# Shaping a nanobody against Collinsella glutaredoxin 3

Target, glutaredoxin 3 from Collinsella sp. AK_207A: MTESKYTLYVLDGCPFCTKVLTYMKEHGIELPVVSITGNEAARAELVRVGGKAQCPCLFIDGKPMYESGDIVDYLAKTFA

Starting nanobody: QVQLVQSGGGLVQAGGSLRLSCAASVRLTPDNLMGWYRQAPGKQRELVADILIDTNTLYADSGKGRFTISRDNAKNTVYLQMNRLKPEDTAVYYCHAIFFGPGSEGAWGQGTQVTVSS

A model of the two together, with the target as the first chain:
Amino acid sequence: MTESKYTLYVLDGCPFCTKVLTYMKEHGIELPVVSITGNEAARAELVRVGGKAQCPCLFIDGKPMYESGDIVDYLAKTFA
Amino acid sequence: QVQLVQSGGGLVQAGGSLRLSCAASVRLTPDNLMGWYRQAPGKQRELVADILIDTNTLYADSGKGRFTISRDNAKNTVYLQMNRLKPEDTAVYYCHAIFFGPGSEGAWGQGTQVTVSS
Repeated sequence: MTESKYTLYVLDGCPFCTKVLTYMKEHGIELPVVSITGNEAARAELVRVGGKAQCPCLFIDGKPMYESGDIVDYLAKTFA
Repeated sequence: QVQLVQSGGGLVQAGGSLRLSCAASVRLTPDNLMGWYRQAPGKQRELVADILIDTNTLYADSGKGRFTISRDNAKNTVYLQMNRLKPEDTAVYYCHAIFFGPGSEGAWGQGTQVTVSS
């Protein structure tokens, strides 16, 4: 069963990714997180769907949202 | 203001080689994911190759075995060596990198035309 509407793609050591992850932890938001670090399949999928190897990227029903500030704003509005 | 400045494109005959360069205006660390993309007229931009930490590379099938991505961290530069070029490699090539700092979290180079004549 495909259960997740959301998947967050991250790159280890990326401070923009840490910003989103910290926001999620502080607000009790749990959604699937996939790191592209050392994971060529995940990196290829991010590029295939998102168009560029840039993190963080939130997939919403398979549609990419880039930029950590926009992602945090979306999460704040959606998981209020 | 982070900028990526590209060089090395041009016109080449089929079977020839080109080396593309992309230099960052700020110091990059090995953790900056950098890559090359290309866009032919009327087509979507596509990945050619990317590199994370000097040796963690990904190649698209279209150039696999012919193209090599590498980086020189001392020069803040990423390279794409393109060998055995074909007319279908004709496109504008763009570099992209993730930057850690204020502003947009990624940047694109200005693009360089590669034209492969038959």

The site spans a target helix bearing Glu40, Arg43, Ala44 and Val47, a loop from Gly51 to Pro56, and patches around Leu11, Phe16, Thr37 and Glu67. The nanobody meets it with its three binding loops (CDR1, CDR2 and CDR3) and part of its framework.

All structures and binding effects described here are computed rather than measured. Numbering runs sequentially along each chain, without an antibody scheme. Swaps always refer to the binder, and each trial is made on, and compared with, the best design so far.

## CDR3 and the target's Phe16 patch

Trial 1. What do p.Phe99Trp and p.Gly106Thr do together? In CDR3, Phe99 only grazes target Phe16, and Gly106 only grazes target Gln54.

Result: The variant is predicted to bind far more weakly. No reliable binding mode emerges. Since both original contacts are marginal, the added bulk may be disturbing the loop's shape.

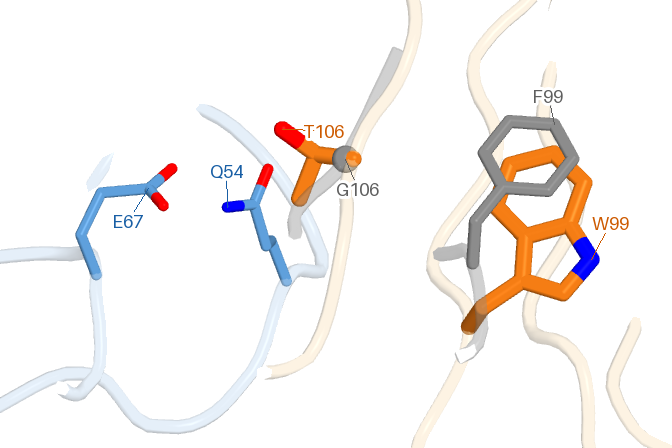
Swaps p.Phe99Trp and p.Gly106Thr overlaid on the earlier pose near target Gln54 and Glu67, with old side chains gray, new ones orange and target residues blue. Only one of the repeated predictions is pictured each time, with dashes for its possible hydrogen bonds; a bond that most other predictions lack is treated as absent in the text.

Trial 2. What follows from p.Leu58Val with p.Phe100Ile? Leu58 in CDR2 rests against target Arg43, while Phe100 covers target Cys14, Pro15 and Phe16.

Result: This pair is far inferior by the score, and the binder cannot be placed with confidence. Smaller side chains may leave both surfaces poorly covered, though either swap could be responsible.

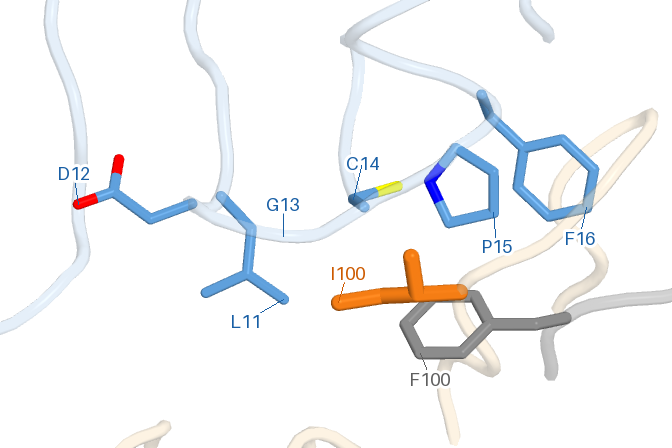
Swap p.Phe100Ile overlaid on the earlier pose beside target Cys14, Pro15 and Phe16.

## CDR1, CDR2 and the target's Arg43 helix

Trial 3. How do p.Asp31Leu and p.Leu58Ile fare? Asp31 in CDR1 brushes target Leu11, and Leu58 lies against target Arg43.

Result: The combination is computed to be strongly unfavorable, leaving the complex uncertain. Isoleucine, like valine, branches near the backbone and may fit poorly, but losing Asp31 could matter as much.

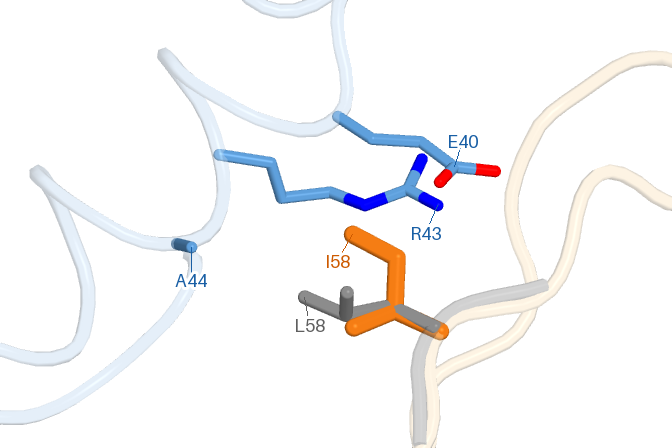
Swap p.Leu58Ile overlaid on the earlier pose beside target Glu40, Arg43 and Ala44.

Trial 4. What does p.Asp50Gln do? Asp50 in CDR2 sits against target Arg43 and forms a salt bridge with it.

Result: The nanobody is predicted to bind much more weakly and has no dependable pose. Glutamine can hydrogen-bond but is neutral, so the likely cost is the lost charge pairing with arginine.

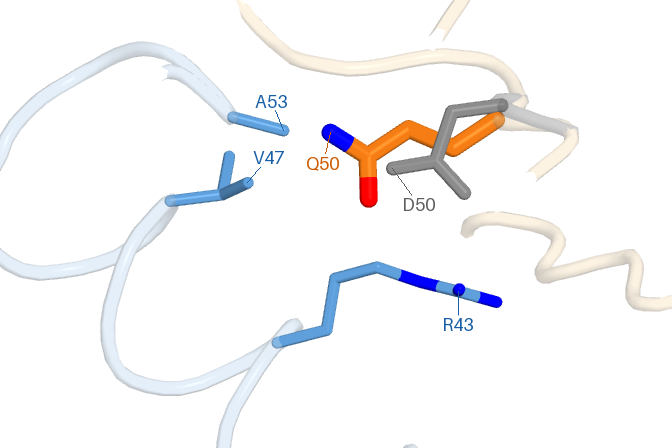
Swap p.Asp50Gln overlaid on the earlier pose near target Arg43, Val47 and Ala53.

Trial 5. What happens with p.Leu58Phe alone? The leucine it replaces leans on target Arg43.

Result: By the score, phenylalanine is far inferior. Its contacts cannot be assigned reliably. Both side chains are hydrophobic, which suggests that the size or rigidity of the ring suits this helix poorly.

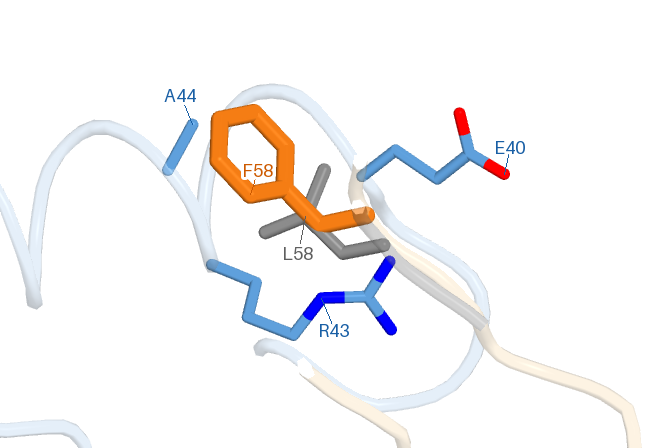
Swap p.Leu58Phe beside target Glu40, Arg43 and Ala44.

Trial 6. How does the design respond to p.Asn32Asp? Asn32 in CDR1 makes no consistent contact with the target.

Result: The swap is computed to be highly unfavorable, and no convincing complex forms. Direct contacts do not explain this. The new charge might alter the conformation of CDR1.

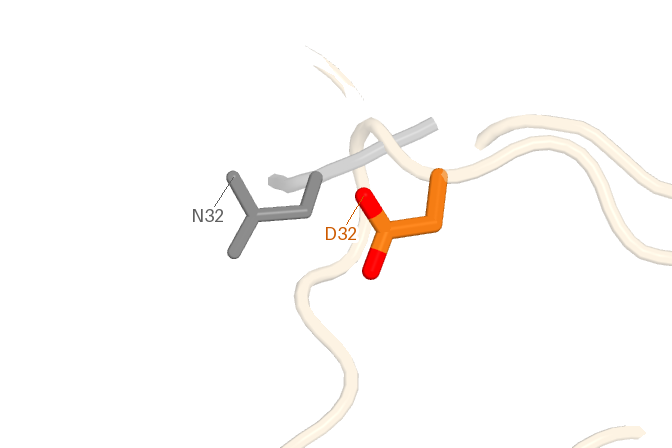
Swap p.Asn32Asp, with no target residue close enough to be drawn.

Trial 7. What is the effect of p.Leu33Tyr? Leu33 in CDR1 nestles against target Arg43 and Ala53.

Result: With tyrosine, the design is predicted to bind far more weakly, and its placement is unresolved. A large ring tipped with a polar hydroxyl may be hard to accommodate where leucine sits.

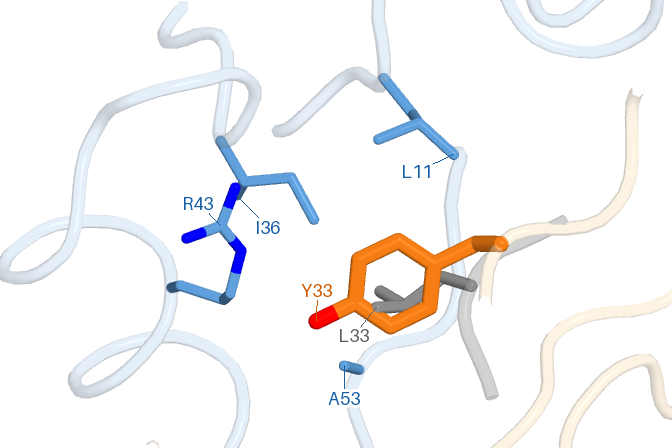
Swap p.Leu33Tyr among target Leu11, Ile36, Arg43 and Ala53.

Trial 8. What comes of combining p.Asn32Asp and p.Leu58Asn? Asn32 has no steady target partner, whereas Leu58 touches target Arg43.

Result: The variant is far inferior by the score and lacks a trustworthy pose. Because p.Asn32Asp is already damaging alone, little can be learned about asparagine at position 58. The starting nanobody remains the best design so far.

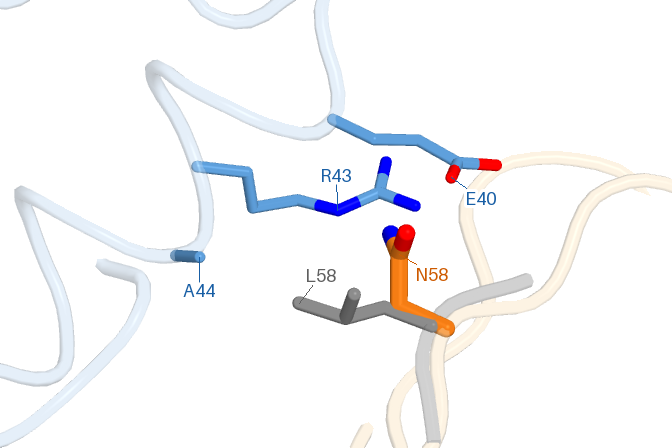
Swap p.Leu58Asn overlaid on the earlier pose near target Glu40, Arg43 and Ala44.

## The target's Gln54 loop and its neighbors

Trial 9. What does p.Ile98Gln change? Ile98 in CDR3 lies against target Gln54.

Result: The variant is predicted to bind more tightly and becomes the best design so far. Gln98 keeps the contact with target Gln54, reaches target Cys55 and hydrogen-bonds to its backbone. The gain probably comes from the amide satisfying a backbone group, which isoleucine cannot do.

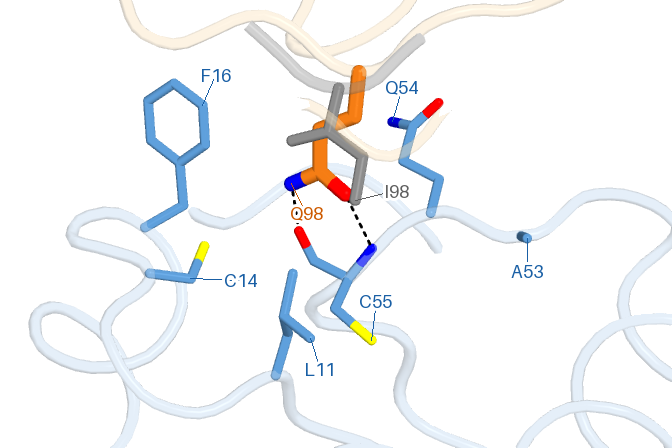
Swap p.Ile98Gln near target Ala53, Gln54 and Cys55.

Trial 10. With Gln98 in place, what do p.Leu52Glu and p.Gly106Ser do? Leu52 in CDR2 contacts target Leu11, and Gly106 skims target Gln54 and Glu67.

Result: Together they are computed to be strongly unfavorable. Glu52 still touches target Leu11 and adds a salt bridge to target Arg43, while Ser106 hydrogen-bonds to target Gln54. However, binder Ser104 and the backbone of binder Glu105 lose their hydrogen bonds to target Glu67. A shifted CDR3, or a charge beside nonpolar target Leu11, may outweigh the new bonds.

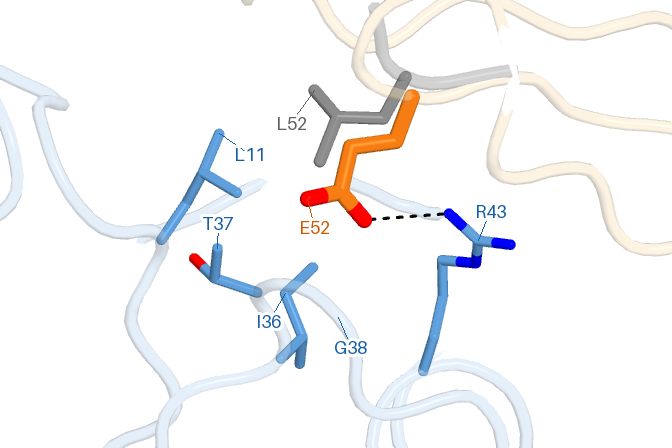
Swap p.Leu52Glu near target Leu11, Thr37 and Arg43.

Trial 11. How do p.Leu33Phe and p.Asp50Glu fare together? Leu33 now rests on target Ala53, and Asp50 holds its salt bridge with target Arg43.

Result: The pair is inferior by the score and is dropped. Phe33 spreads over target Leu11, Ile36, Ala53 and Gln54, and Glu50 preserves the salt bridge. Either larger side chain may crowd the interface, so broader contact need not mean a better fit.

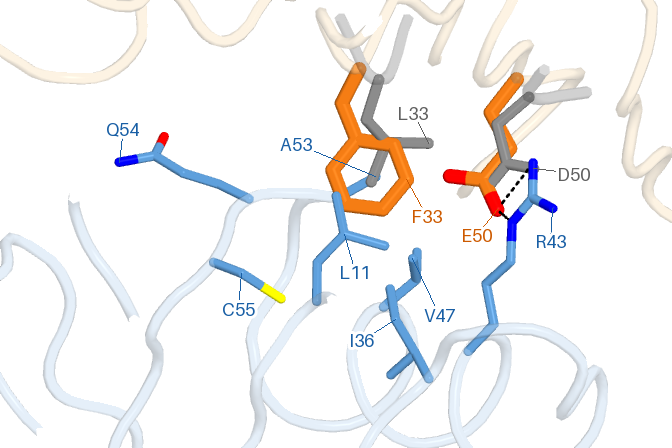
Swaps p.Leu33Phe and p.Asp50Glu among target Leu11, Ile36, Arg43, Ala53 and Gln54.

## The edges of the interface

Trial 12. What follows from p.Phe99Ser with p.Ser104Pro? In CDR3, Phe99 brushes target Phe16, and Ser104 hydrogen-bonds to target Glu67.

Result: The combination is computed to be favorable, and both swaps carry forward. Ser99 only grazes target Phe16, and Pro104 gives up the hydrogen bond for a light touch on target Glu67. These contacts do not account for the gain. Proline may stiffen the loop, or serine may remove an underused hydrophobic ring.

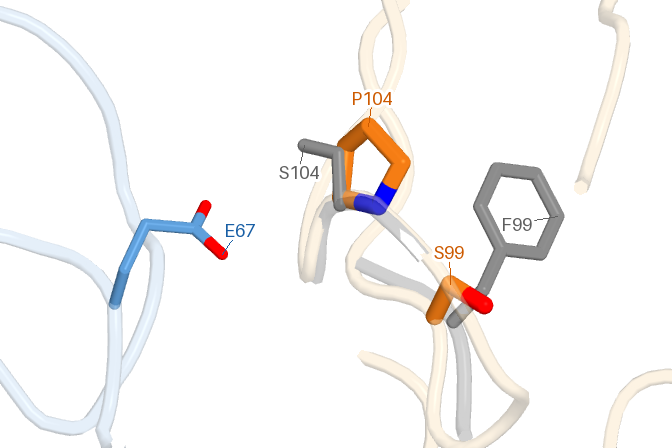
Swaps p.Phe99Ser and p.Ser104Pro, shown with target Glu67.

Trial 13. What do p.Leu58Met and p.Gly101Met do? Leu58 now lies along target Glu40, Arg43 and Ala44, while Gly101 in CDR3 skims target Phe16.

Result: This variant is superior by the score and becomes the best design so far. Each methionine keeps its predecessor's partners, and binder Phe100 gains contact with target Leu11. Flexible, unbranched Met58 may mold to the helix, or Met101 may adjust CDR3, but the two effects cannot be separated.

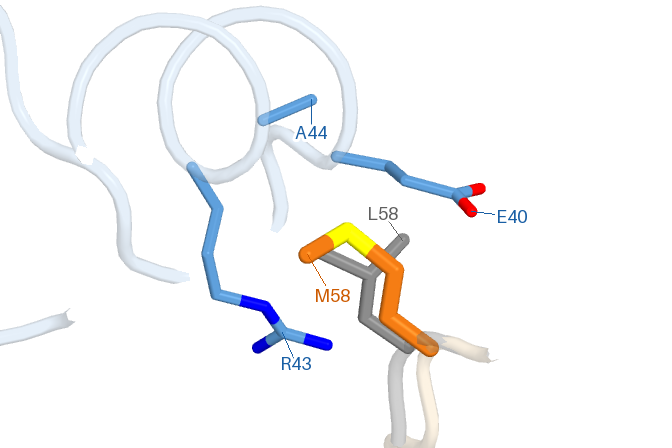
Swap p.Leu58Met beside target Glu40, Arg43 and Ala44.

## CDR3 against target Cys55, Glu67 and Ser68

Trial 14. What happens with p.Asp31Leu and p.Glu105Leu? Asp31 lightly touches target Leu11. Glu105 contacts target Phe16, Glu67 and Ser68, hydrogen-bonding to the side chain and backbone of Ser68. Its own backbone bonds to target Glu67, although their negative charges lie close.

Result: The design is predicted to bind much more weakly, with no settled pose. Losing the bonds to target Ser68 may cost more than relieving the repulsion saves, though p.Asp31Leu could also be responsible.

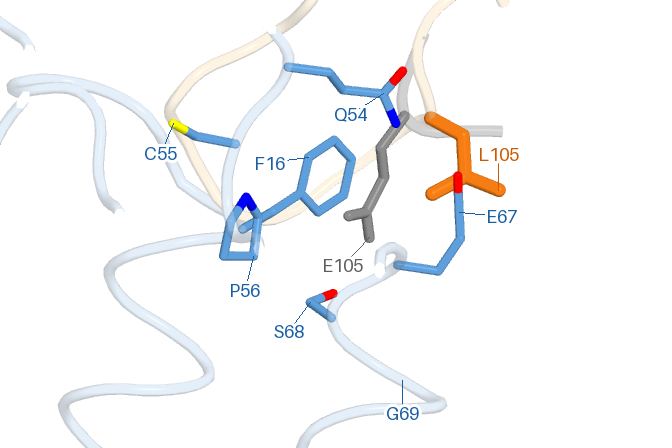
Swap p.Glu105Leu overlaid on the earlier pose near target Phe16, Glu67 and Ser68.

Trial 15. What is the effect of p.Gln98Phe? Gln98 contacts target Gln54 and Cys55 and hydrogen-bonds to the latter's backbone.

Result: Phenylalanine is computed to be highly unfavorable, and the binding geometry becomes uncertain. The ring cannot make that hydrogen bond and is probably too bulky for a space that accepts isoleucine or glutamine.

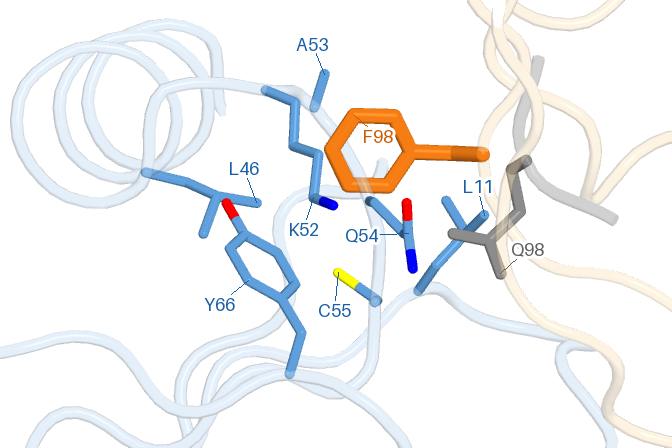
Swap p.Gln98Phe overlaid on the earlier pose near target Gln54, Cys55 and Tyr66.

Trial 16. How do p.Gln98Trp and p.Glu105Ser fare? Gln98 bonds to the backbone of target Cys55, while Glu105 touches target Phe16 and bonds to target Glu67 and Ser68.

Result: The pair is far inferior by the score and yields no reliable complex. Tryptophan may be too large and serine too short to preserve those interactions, but neither is tested alone.

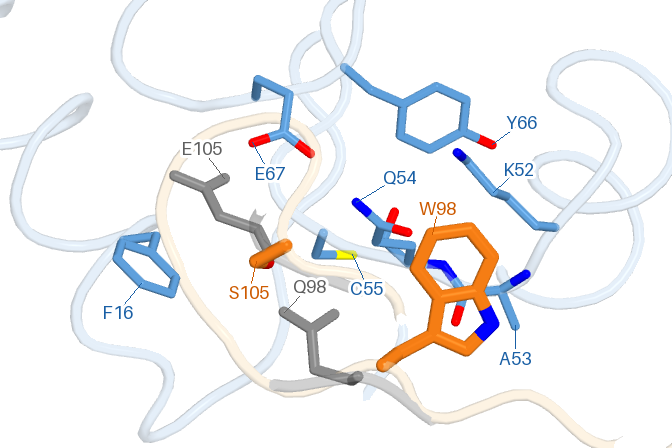
Swaps p.Gln98Trp and p.Glu105Ser overlaid on the earlier pose near target Phe16, Gln54, Cys55 and Glu67.

## The whole interface

The best design overall comes from trial 13 and carries p.Leu58Met, p.Ile98Gln, p.Phe99Ser, p.Gly101Met and p.Ser104Pro. It is predicted to bind far more tightly than the starting nanobody, with a confidently modelled interface.

Final nanobody: QVQLVQSGGGLVQAGGSLRLSCAASVRLTPDNLMGWYRQAPGKQRELVADILIDTNTMYADSGKGRFTISRDNAKNTVYLQMNRLKPEDTAVYYCHAQSFMPGPEGAWGQGTQVTVSS

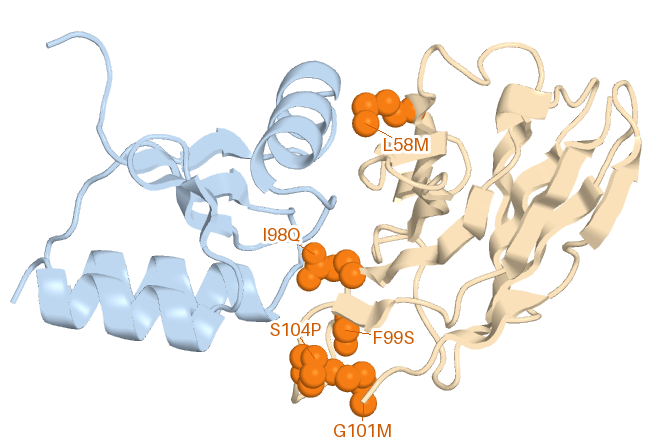
The final complex, with the target pale blue, the binder pale orange and side chains that differ from the start as orange spheres.

Around target Arg43, the predictions favor a negative charge from binder Asp50, hydrogen bonds from Asn56, and nonaromatic hydrophobic side chains: leucine at 33 and methionine or leucine at 58. Binder Leu52 covers target Leu11 and Thr37. In the framework, left unvaried here, Leu47 meets target Val47, while Tyr37 and Trp108 rest against target Lys52.

In CDR3, the predictions favor glutamine at 98, bonding to the backbone of target Cys55 while binder His96 engages target Gln54. They also support keeping aromatic Phe100 over target Cys14 and Pro15, and Glu105 bonded to target Ser68, although both were changed only in pairs. Ser99 with Pro104, and Met58 with Met101, are likewise favored only as pairs.

The predictions argue against aromatic rings at binder positions 33, 58 and 98, neutralizing Asp50, and placing aspartate at 32. More tentatively, they disfavor replacing Asp31, enlarging Gly106 or putting a charge at 52, especially when new bonds come at the expense of existing ones.